A binder for this site on a bacterial YCII-related domain-containing protein had to satisfy two kinds of chemistry at once. Methionines, prolines and other nonpolar groups offered surface to bury, but they lay among glutamates and lysines, which are costly to take out of water without a polar partner.

The target sequence was: MKFLCIYKSSKPEGTPPTQREMAEMGKLIEESVKSGILISTEGCLPSAKGARVRLSSGKFTVTDGPFTESKEIVGGFALIRANSKEEAIEHTKDFLKIAGDGETEVRQIFEPTDFVAPGSEPNHESLVSQWTGESEED

The starting design, an 80-residue minibinder, was: QEPERAESYEEFLELMRQMEEILERLRERDPDGEAVSPLLRFLGAMQWFFFRSGGYANFSEVMPPEDRRELQRLLREARQ

Here is the predicted structure of the unmutated complex.
């Protein structure tokens, strides 16, 4: 199973980490890749470089950053592999111990096997392949 | 490119891109991750630095000195 972990910091943007925090985060990432837990991770640019785009009642509103009214700003994400939501949560706790005060939203990623008919044994075939009768490319 | 010179936004992003490219090549040759581990440590630390600082702090001031020397060595090796 794959889980998207979205980190939102309670700390203000612009607070640099210490050398110790840098070393601890690097070590966690290295260990997580070696164990097969971490698939990918990306950090966001500061919110001053971002925007929020809203569609409401057919109308678009664009609000440029920085998001100074927000208590929590998305700082980055990780895609992880775990055998359960509970296991993914334990990995997230290890991250938060280093990242500090904030929140990580843990969401299971949709996989093509989630829509396979009961009693079927698909080998990563997509729902499209089942409907069209065509094999998927790698 | 040396970590001290990654003070500018564009120099920092170029260093990140170079490290990601090197990691892709090493992962193909070393699926167990032994050769990639030091670069993953640096990439993770650099992403964390950027998220926390917003690019406003001098990266070389927060990077542990031994890690800075190791990164310089790894980048030289990757340029062959």
């Amino acid at each position: 199973m794959k889980f998207l972990c979205i980190y939102k910091s309670s700390k203000p943007e612009g607070t640099p980490p210490t050398q110790r925090e840098m070393a601890e985060m690097g070590k966690l990432i290295e260990e997580s890749v070696k164990s097969g837990i971490l698939i990918s991770t990306e950090g966001c640019l500061p919110s001053a470089k971002g925007a929020r785009v809203r569609l409401s009642s057919g109308k678009f509103t664009v609000t440029d950053g920085p998001f100074t009214e927000s208590k929590e700003i998305v700082g980055g994400f990780a895609l992880i592999r775990a055998n359960s939501k509970e296991e993914a949560i334990e990995h997230t706790k290890d991250f938060l111990k280093i990242a500090g005060d904030g929140e990580t939203e843990v969401r299971q990623i949709f996989e093509p096997t989630d829509f396979v008919a009961p009693g079927s044994e698909p080998n990563h075939e997509s729902l499209v392949s089942q409907w069209t009768g065509e094999s998927e490319e790698d | 490119q040396e970590p001290e010179r990654a003070e500018s936004y564009e120099e920092f992003l170029e260093l990140m891109r170079q490290m990601e490219e090197i990691l892709e090549r090493l992962r193909e040759r070393d699926p167990d991750g032994e050769a990639v581990s030091p670069l993953l440590r640096f990439l993770g630390a650099m992403q964390w630095f950027f998220f926390r600082s917003g690019g406003y702090a001098n990266f070389s001031e927060v990077m542990p000195p031994e890690d800075r020397r190791e990164l310089q060595r790894l980048l030289r090796e990757a340029r062959q």

All structures and binding effects described here were computed by a prediction model, with none measured at the bench.

The binder met the target mainly through its second helix and the following loop. Each variant was built on the best design up to that point, called the parent sequence, and every substitution was in the binder.

Changing F to Y at position 49 left predicted binding about the same. Both rings lay against the target's P17 and M22, so the added hydroxyl seemed to be tolerated without offering an advantage. The parent sequence was kept.

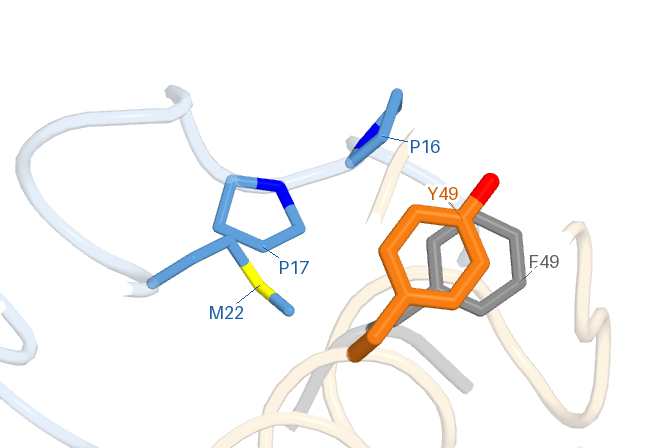
F to Y at position 49 near the target's P16, P17 and M22, with the old side chain gray, the new one orange and target residues blue. Only one of the repeated predictions is pictured each time, with dashes for its possible hydrogen bonds; only those that persist from model to model count as bonds in the text.

A variant combining Y to G at position 9, M to E at 46, R to Q at 52 and S to Q at 53 underperformed in silico and was dropped. In the parent sequence, binder R52 had hydrogen-bonded to the backbone of the target's G14 and T15 and formed a salt bridge with its E21. Losing that arginine may have mattered, but the variant could not be placed reliably, so the cause remained open.

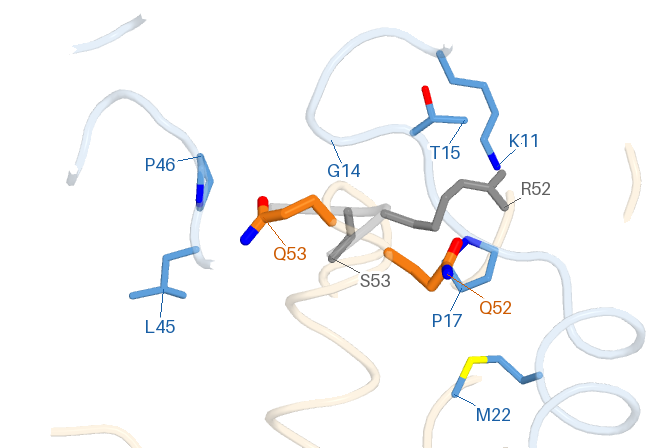
R to Q at position 52 and S to Q at 53, near the target's K11, G14, T15 and P17.

Predicted binding was weaker with P to L at position 38, F to L at 50, F to Y at 51 and F to V at 59. The replaced phenylalanines had covered nonpolar surface, with binder F51 resting on the target's Y7, S9 and G75. No trustworthy arrangement of the complex emerged to show which substitution was responsible, and none was retained.

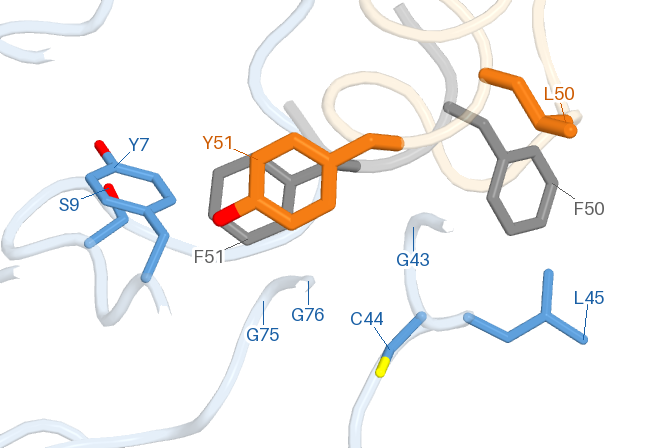
F to Y at position 51 and F to L at 50, near the target's Y7, S9, L45 and G75.

F to M at position 50 was predicted to stabilize the complex greatly. The phenylalanine had packed against the target's L45 and P46, whereas methionine only grazed L45. Elsewhere, binder F51 reached the target's G43, and binder S37 gained a hydrogen bond to its K34. A flexible chain in place of a rigid ring may have let the helix settle better, even with less contact at the substituted position. This variant became the parent sequence.

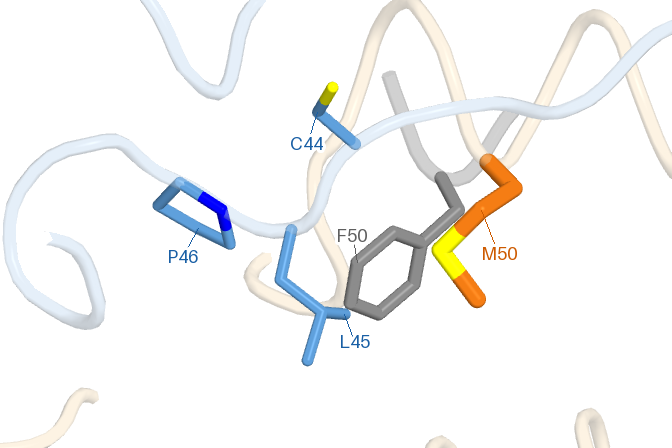
F to M at position 50, beside the target's C44, L45 and P46.

Together, M to D at position 50, F to Y at 51 and S to Y at 53 were predicted to impair binding severely. The binder shifted: its residue 51 left the target's G43 and G76, and its W48 lost the target's P17 and A99. Adding a charge and a hydroxyl to a largely nonpolar face plausibly carried a cost, though the effects could not be separated. The variant was discarded.

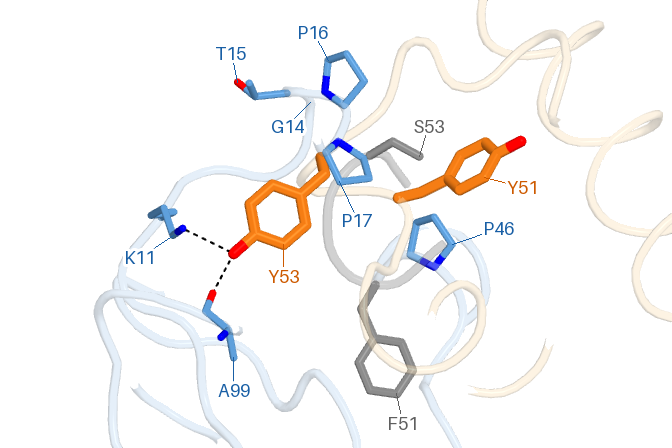
F to Y at position 51 and S to Y at 53, with the old binder laid onto the new pose, near the target's G14, P16, P17 and P46.

With A to V at position 45 alone, the design underperformed in silico, and alanine stayed. Either residue touched the target's M22, but surrounding contacts rearranged, and the hydrogen bond from binder S37 to target K34 disappeared. Valine is bulkier and less suited to a helix, and either property could have disturbed the fit.

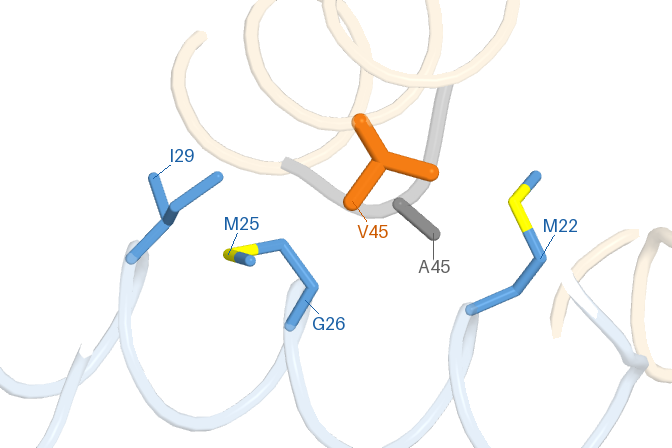
A to V at position 45, facing the target's M22, M25, G26 and I29.

The next variant carried S to A at position 37, L to K at 43, F to Y at 49 and E to R at 61, and it was predicted to improve binding. In a shifted pose, binder A37 traded serine's hydrogen bonds for packing on the target's V33 and K34. Binder K43 formed a salt bridge with target E42, which binder Q47 now hydrogen-bonded as well. The new tyrosine extended to target P16, and the backbone of binder R61 bonded to target Q19. Pairing the acidic E42 was chemically sensible, but the gain belonged to the whole set, which was carried forward.

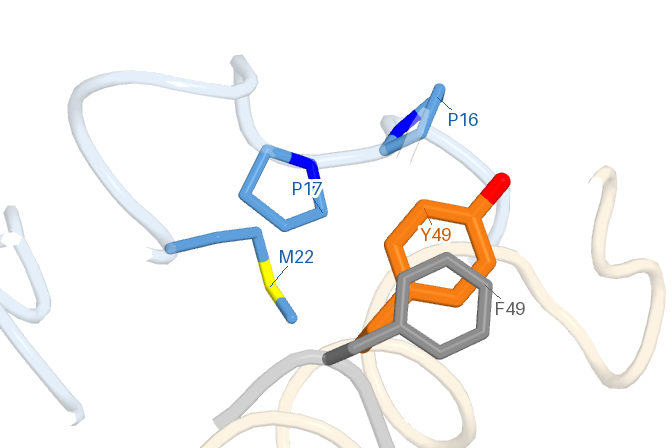
F to Y at position 49, alongside the target's P16, P17 and M22.

A to Q at position 37, L to Y at 40 and A to V at 45 were together predicted to destabilize the complex. The larger residues kept the contacts with the target's V33 and K34, and the tyrosine added its T41, while binder P64 lost target Q19. The valine, already unfavorable alone, may have accounted for the decline. The parent sequence stood.

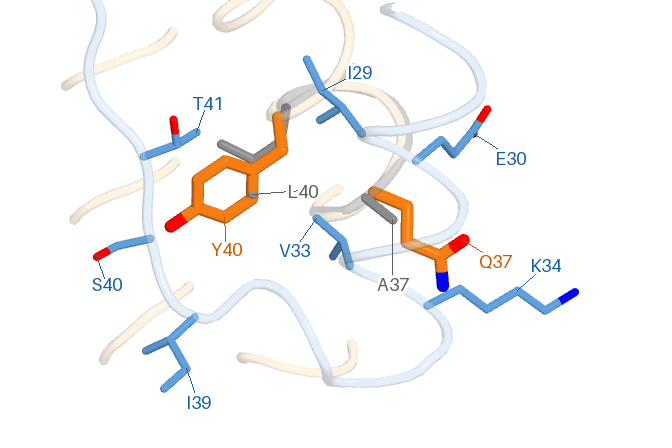
A to Q at position 37 and L to Y at 40, near the target's V33, K34 and T41.

Predicted binding was stronger with P to K at position 38, V to A at 62 and M to L at 63. Proline had scarcely reached the target's E30, whereas lysine packed against it and formed a salt bridge. Binder E34 also paired with target K34. In the loop, binder A62 gave up most of its contact with target M22, while the backbone of binder L63 hydrogen-bonded to target Q19. Better charge pairing may have contributed, although no substitution was tested alone. All were adopted into the parent sequence.

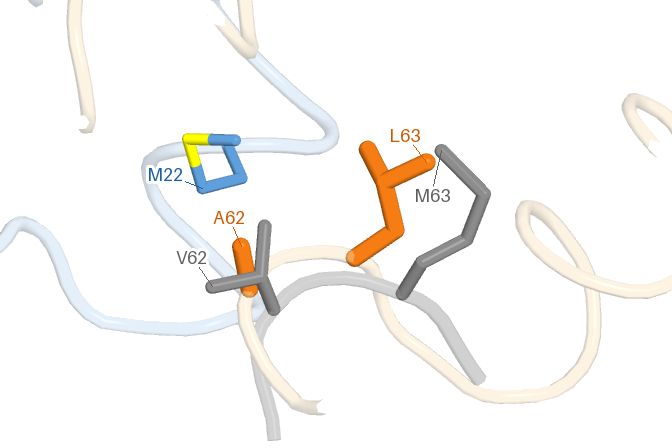
V to A at position 62 and M to L at 63, near the target's M22.

S to G at position 8 made no appreciable difference in silico. Neither residue at this loop position had a lasting contact with the target, and serine was retained.

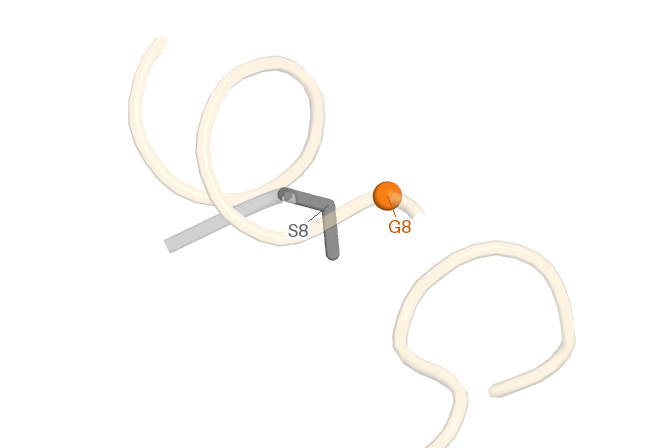
S to G at position 8, with no target residue close enough to be drawn.

Combining L to M at position 40, A to V at 45 and F to L at 59 was predicted to impair binding. Methionine reached beyond the target's V33 to its L38 and S40, and residue 59 remained out of contact. However, binder Y49 lost target P17 and binder M50 lost target P46. The valine was again a reasonable suspect, and the variant was set aside.

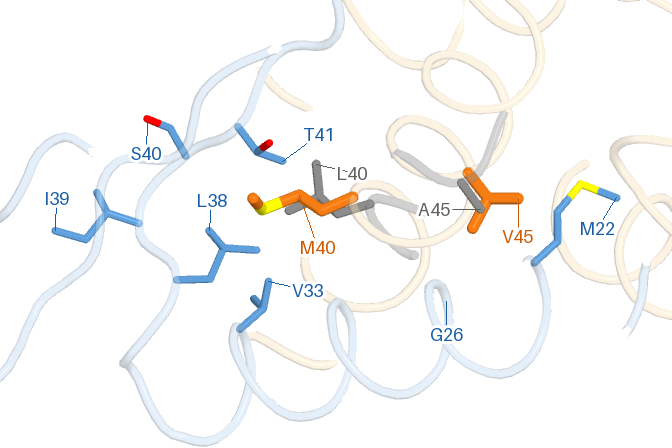
L to M at position 40 and A to V at 45, near the target's M22, V33, L38 and S40.

On its own, L to M at position 40 left predicted binding essentially unchanged. Both side chains rested on the target's V33, suggesting that either aliphatic residue served there and that methionine alone had not caused the preceding decline. Leucine stayed.

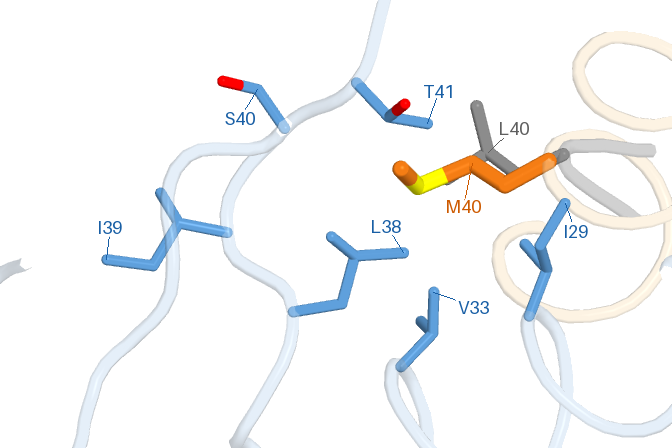
L to M at position 40, near the target's I29, V33 and L38.

A variant with R to N at position 41, G to R at 44, A to K at 45 and R to K at 68 was predicted to destabilize the complex greatly. Asparagine hydrogen-bonded to the backbone of the target's G26 but gave up the salt bridge to its E30. Long side chains replaced small ones facing the target's I29 and M22, and binder L40 lost target V33. Despite new contacts, crowding and the lost charge pair were plausible costs. The variant was rejected.

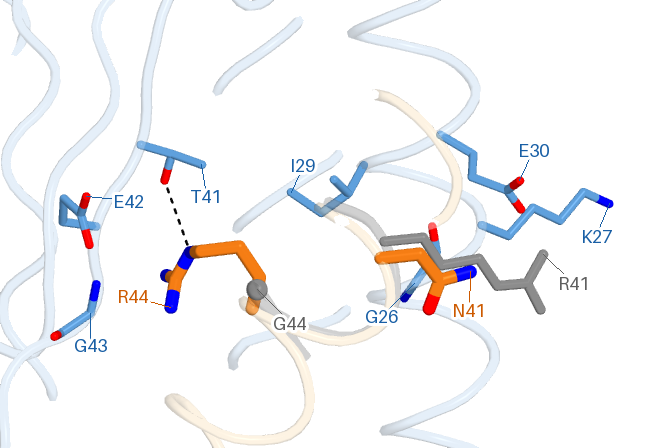
R to N at position 41 and G to R at 44, near the target's G26, I29, E30, T41 and E42.

V to I at position 36 performed on a par with the parent sequence in silico and was not adopted. Neither side chain engaged the target consistently.

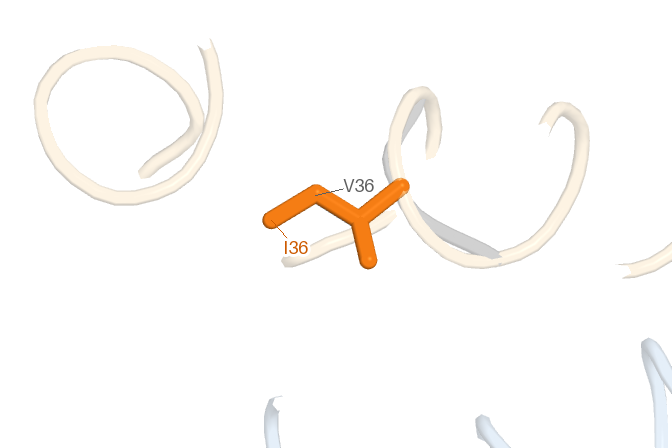
V to I at position 36, with no target residue within drawing range.

Predicted binding also held level with P to A at position 3, I to A at 22 and L to M at 40. The first two positions made no stable target contact, and methionine kept the packing on target V33. Binder K38 lost its salt bridge to target E30 without evident penalty, suggesting that this pair was dispensable. The parent sequence remained.

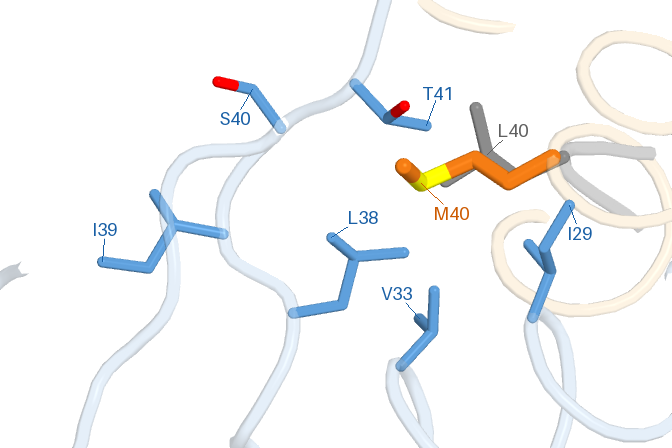
L to M at position 40, with the target's V33, L38, S40 and T41.

F to H at position 12, P to N at 31 and L to M at 40 gave weaker predicted binding and were not kept. Binder A45 lost target M22, and binder M50 lost target P46. Since the methionine had been neutral alone, the other substitutions may have acted through the binder's own fold. Neither contacted the target steadily, so the interface offered no direct explanation.

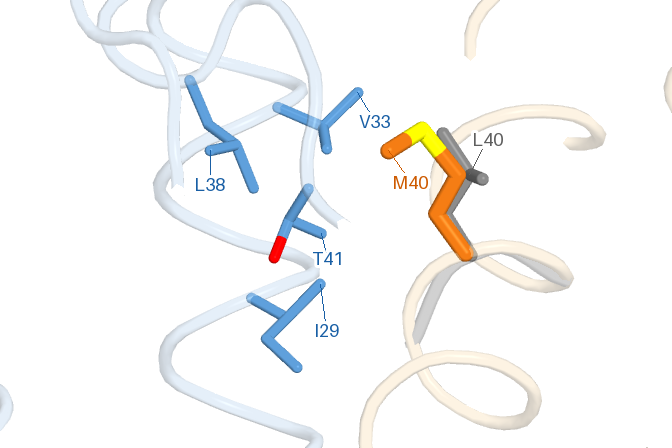
L to M at position 40, beside the target's I29, V33, L38 and T41.

Shortening E to D at position 34 had no clear effect on predicted binding. Aspartate preserved the salt bridge with the target's K34 and no longer lay close to the like charge of its E30. Either acid apparently sufficed, and glutamate was kept.

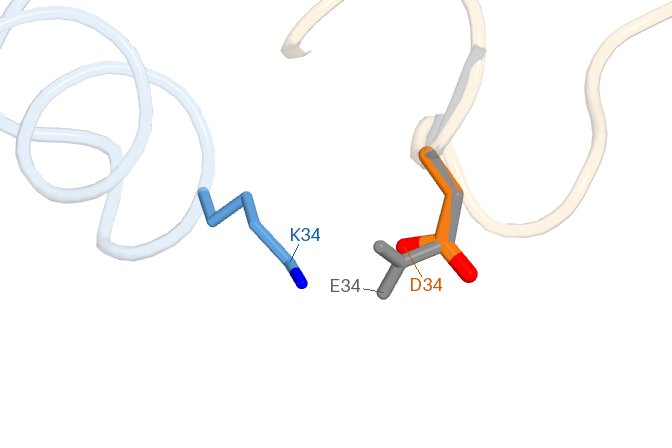
E to D at position 34, next to the target's K34.

The combination of A to V at position 45, M to L at 46, W to H at 48 and R to E at 61 underperformed in silico. Histidine kept the target's P17 and M25 and hydrogen-bonded to its E21, but lost tryptophan's packing on M22, I98 and A99. Binder residue 61 also lost its backbone bond to target Q19. The smaller ring probably filled the pocket less well, although the valine confounded that reading. The variant was dropped.

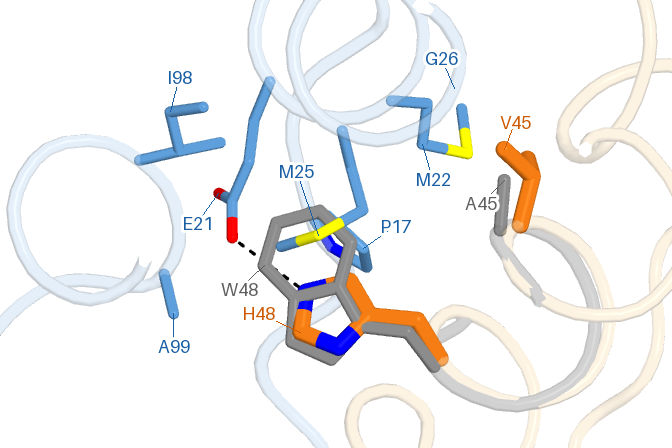
W to H at position 48 and A to V at 45, among the target's P17, E21, M22, M25, I98 and A99.

A to F at position 57 was predicted neither to improve nor to impair binding. Alanine had touched the target's P16, whereas the ring found no steady partner, and the backbone of binder S60 gained a hydrogen bond to target Q19. Alanine was retained.

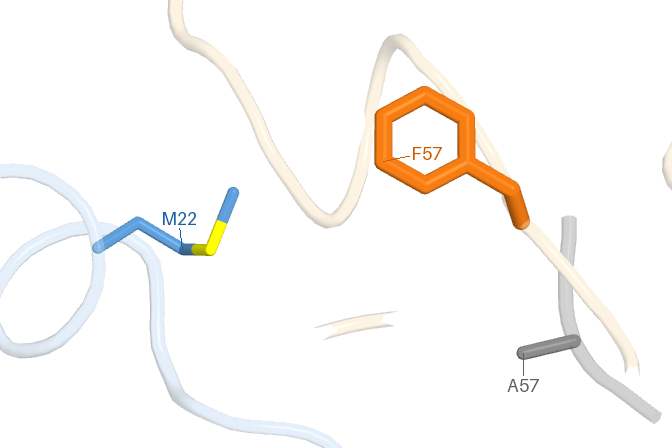
A to F at position 57, with the old binder laid onto the new pose, near the target's M22.

The best design overall was therefore the one formed when K38, A62 and L63 joined the binder's earlier M50, A37, K43, Y49 and R61. It far outperformed the starting design in silico, with a confidently predicted interface.

Its sequence was: QEPERAESYEEFLELMRQMEEILERLRERDPDGEAVAKLLRFKGAMQWYMFRSGGYANFSRALPPEDRRELQRLLREARQ

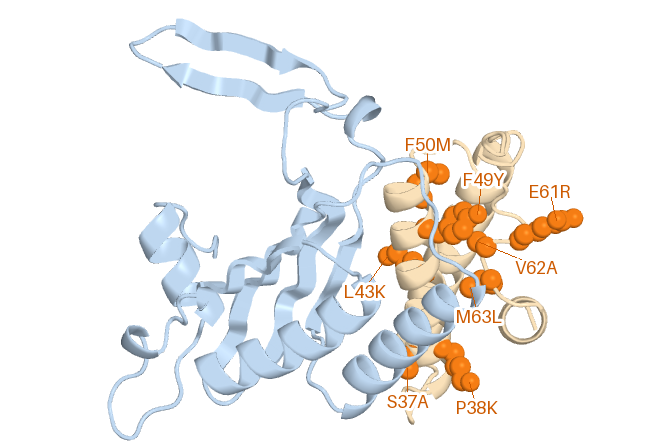
The final complex, with the target pale blue, the binder pale orange and side chains that differ from the start as orange spheres.

The predictions favored a helix with an aromatic center. Binder W48 filled the pocket around the target's P17, M22, M25, I98 and A99, tyrosine or phenylalanine at position 49 covered its P17 and M22, and binder F51 lay on its strands at S9 and I73 to G75. The clearest single preference was for methionine over phenylalanine at position 50. Position 40 accepted leucine or methionine against target V33, while small residues at 44 and 45 appeared to let the helix sit close.

Around that center, the favored design matched the target's polar groups. Binder R41 and K38 faced target E30, binder K43 and Q47 met target E42, and an acid at position 34 paired with target K34. Binder R52 held the target's backbone at G14 and T15, and the backbone of the following loop bonded to target Q19. The predictions argued against valine at position 45 and, less directly because the substitutions came in groups, against bulk at 44, a smaller ring at 48, added polarity at 50 or 51, and loss of the arginines at 41 and 52.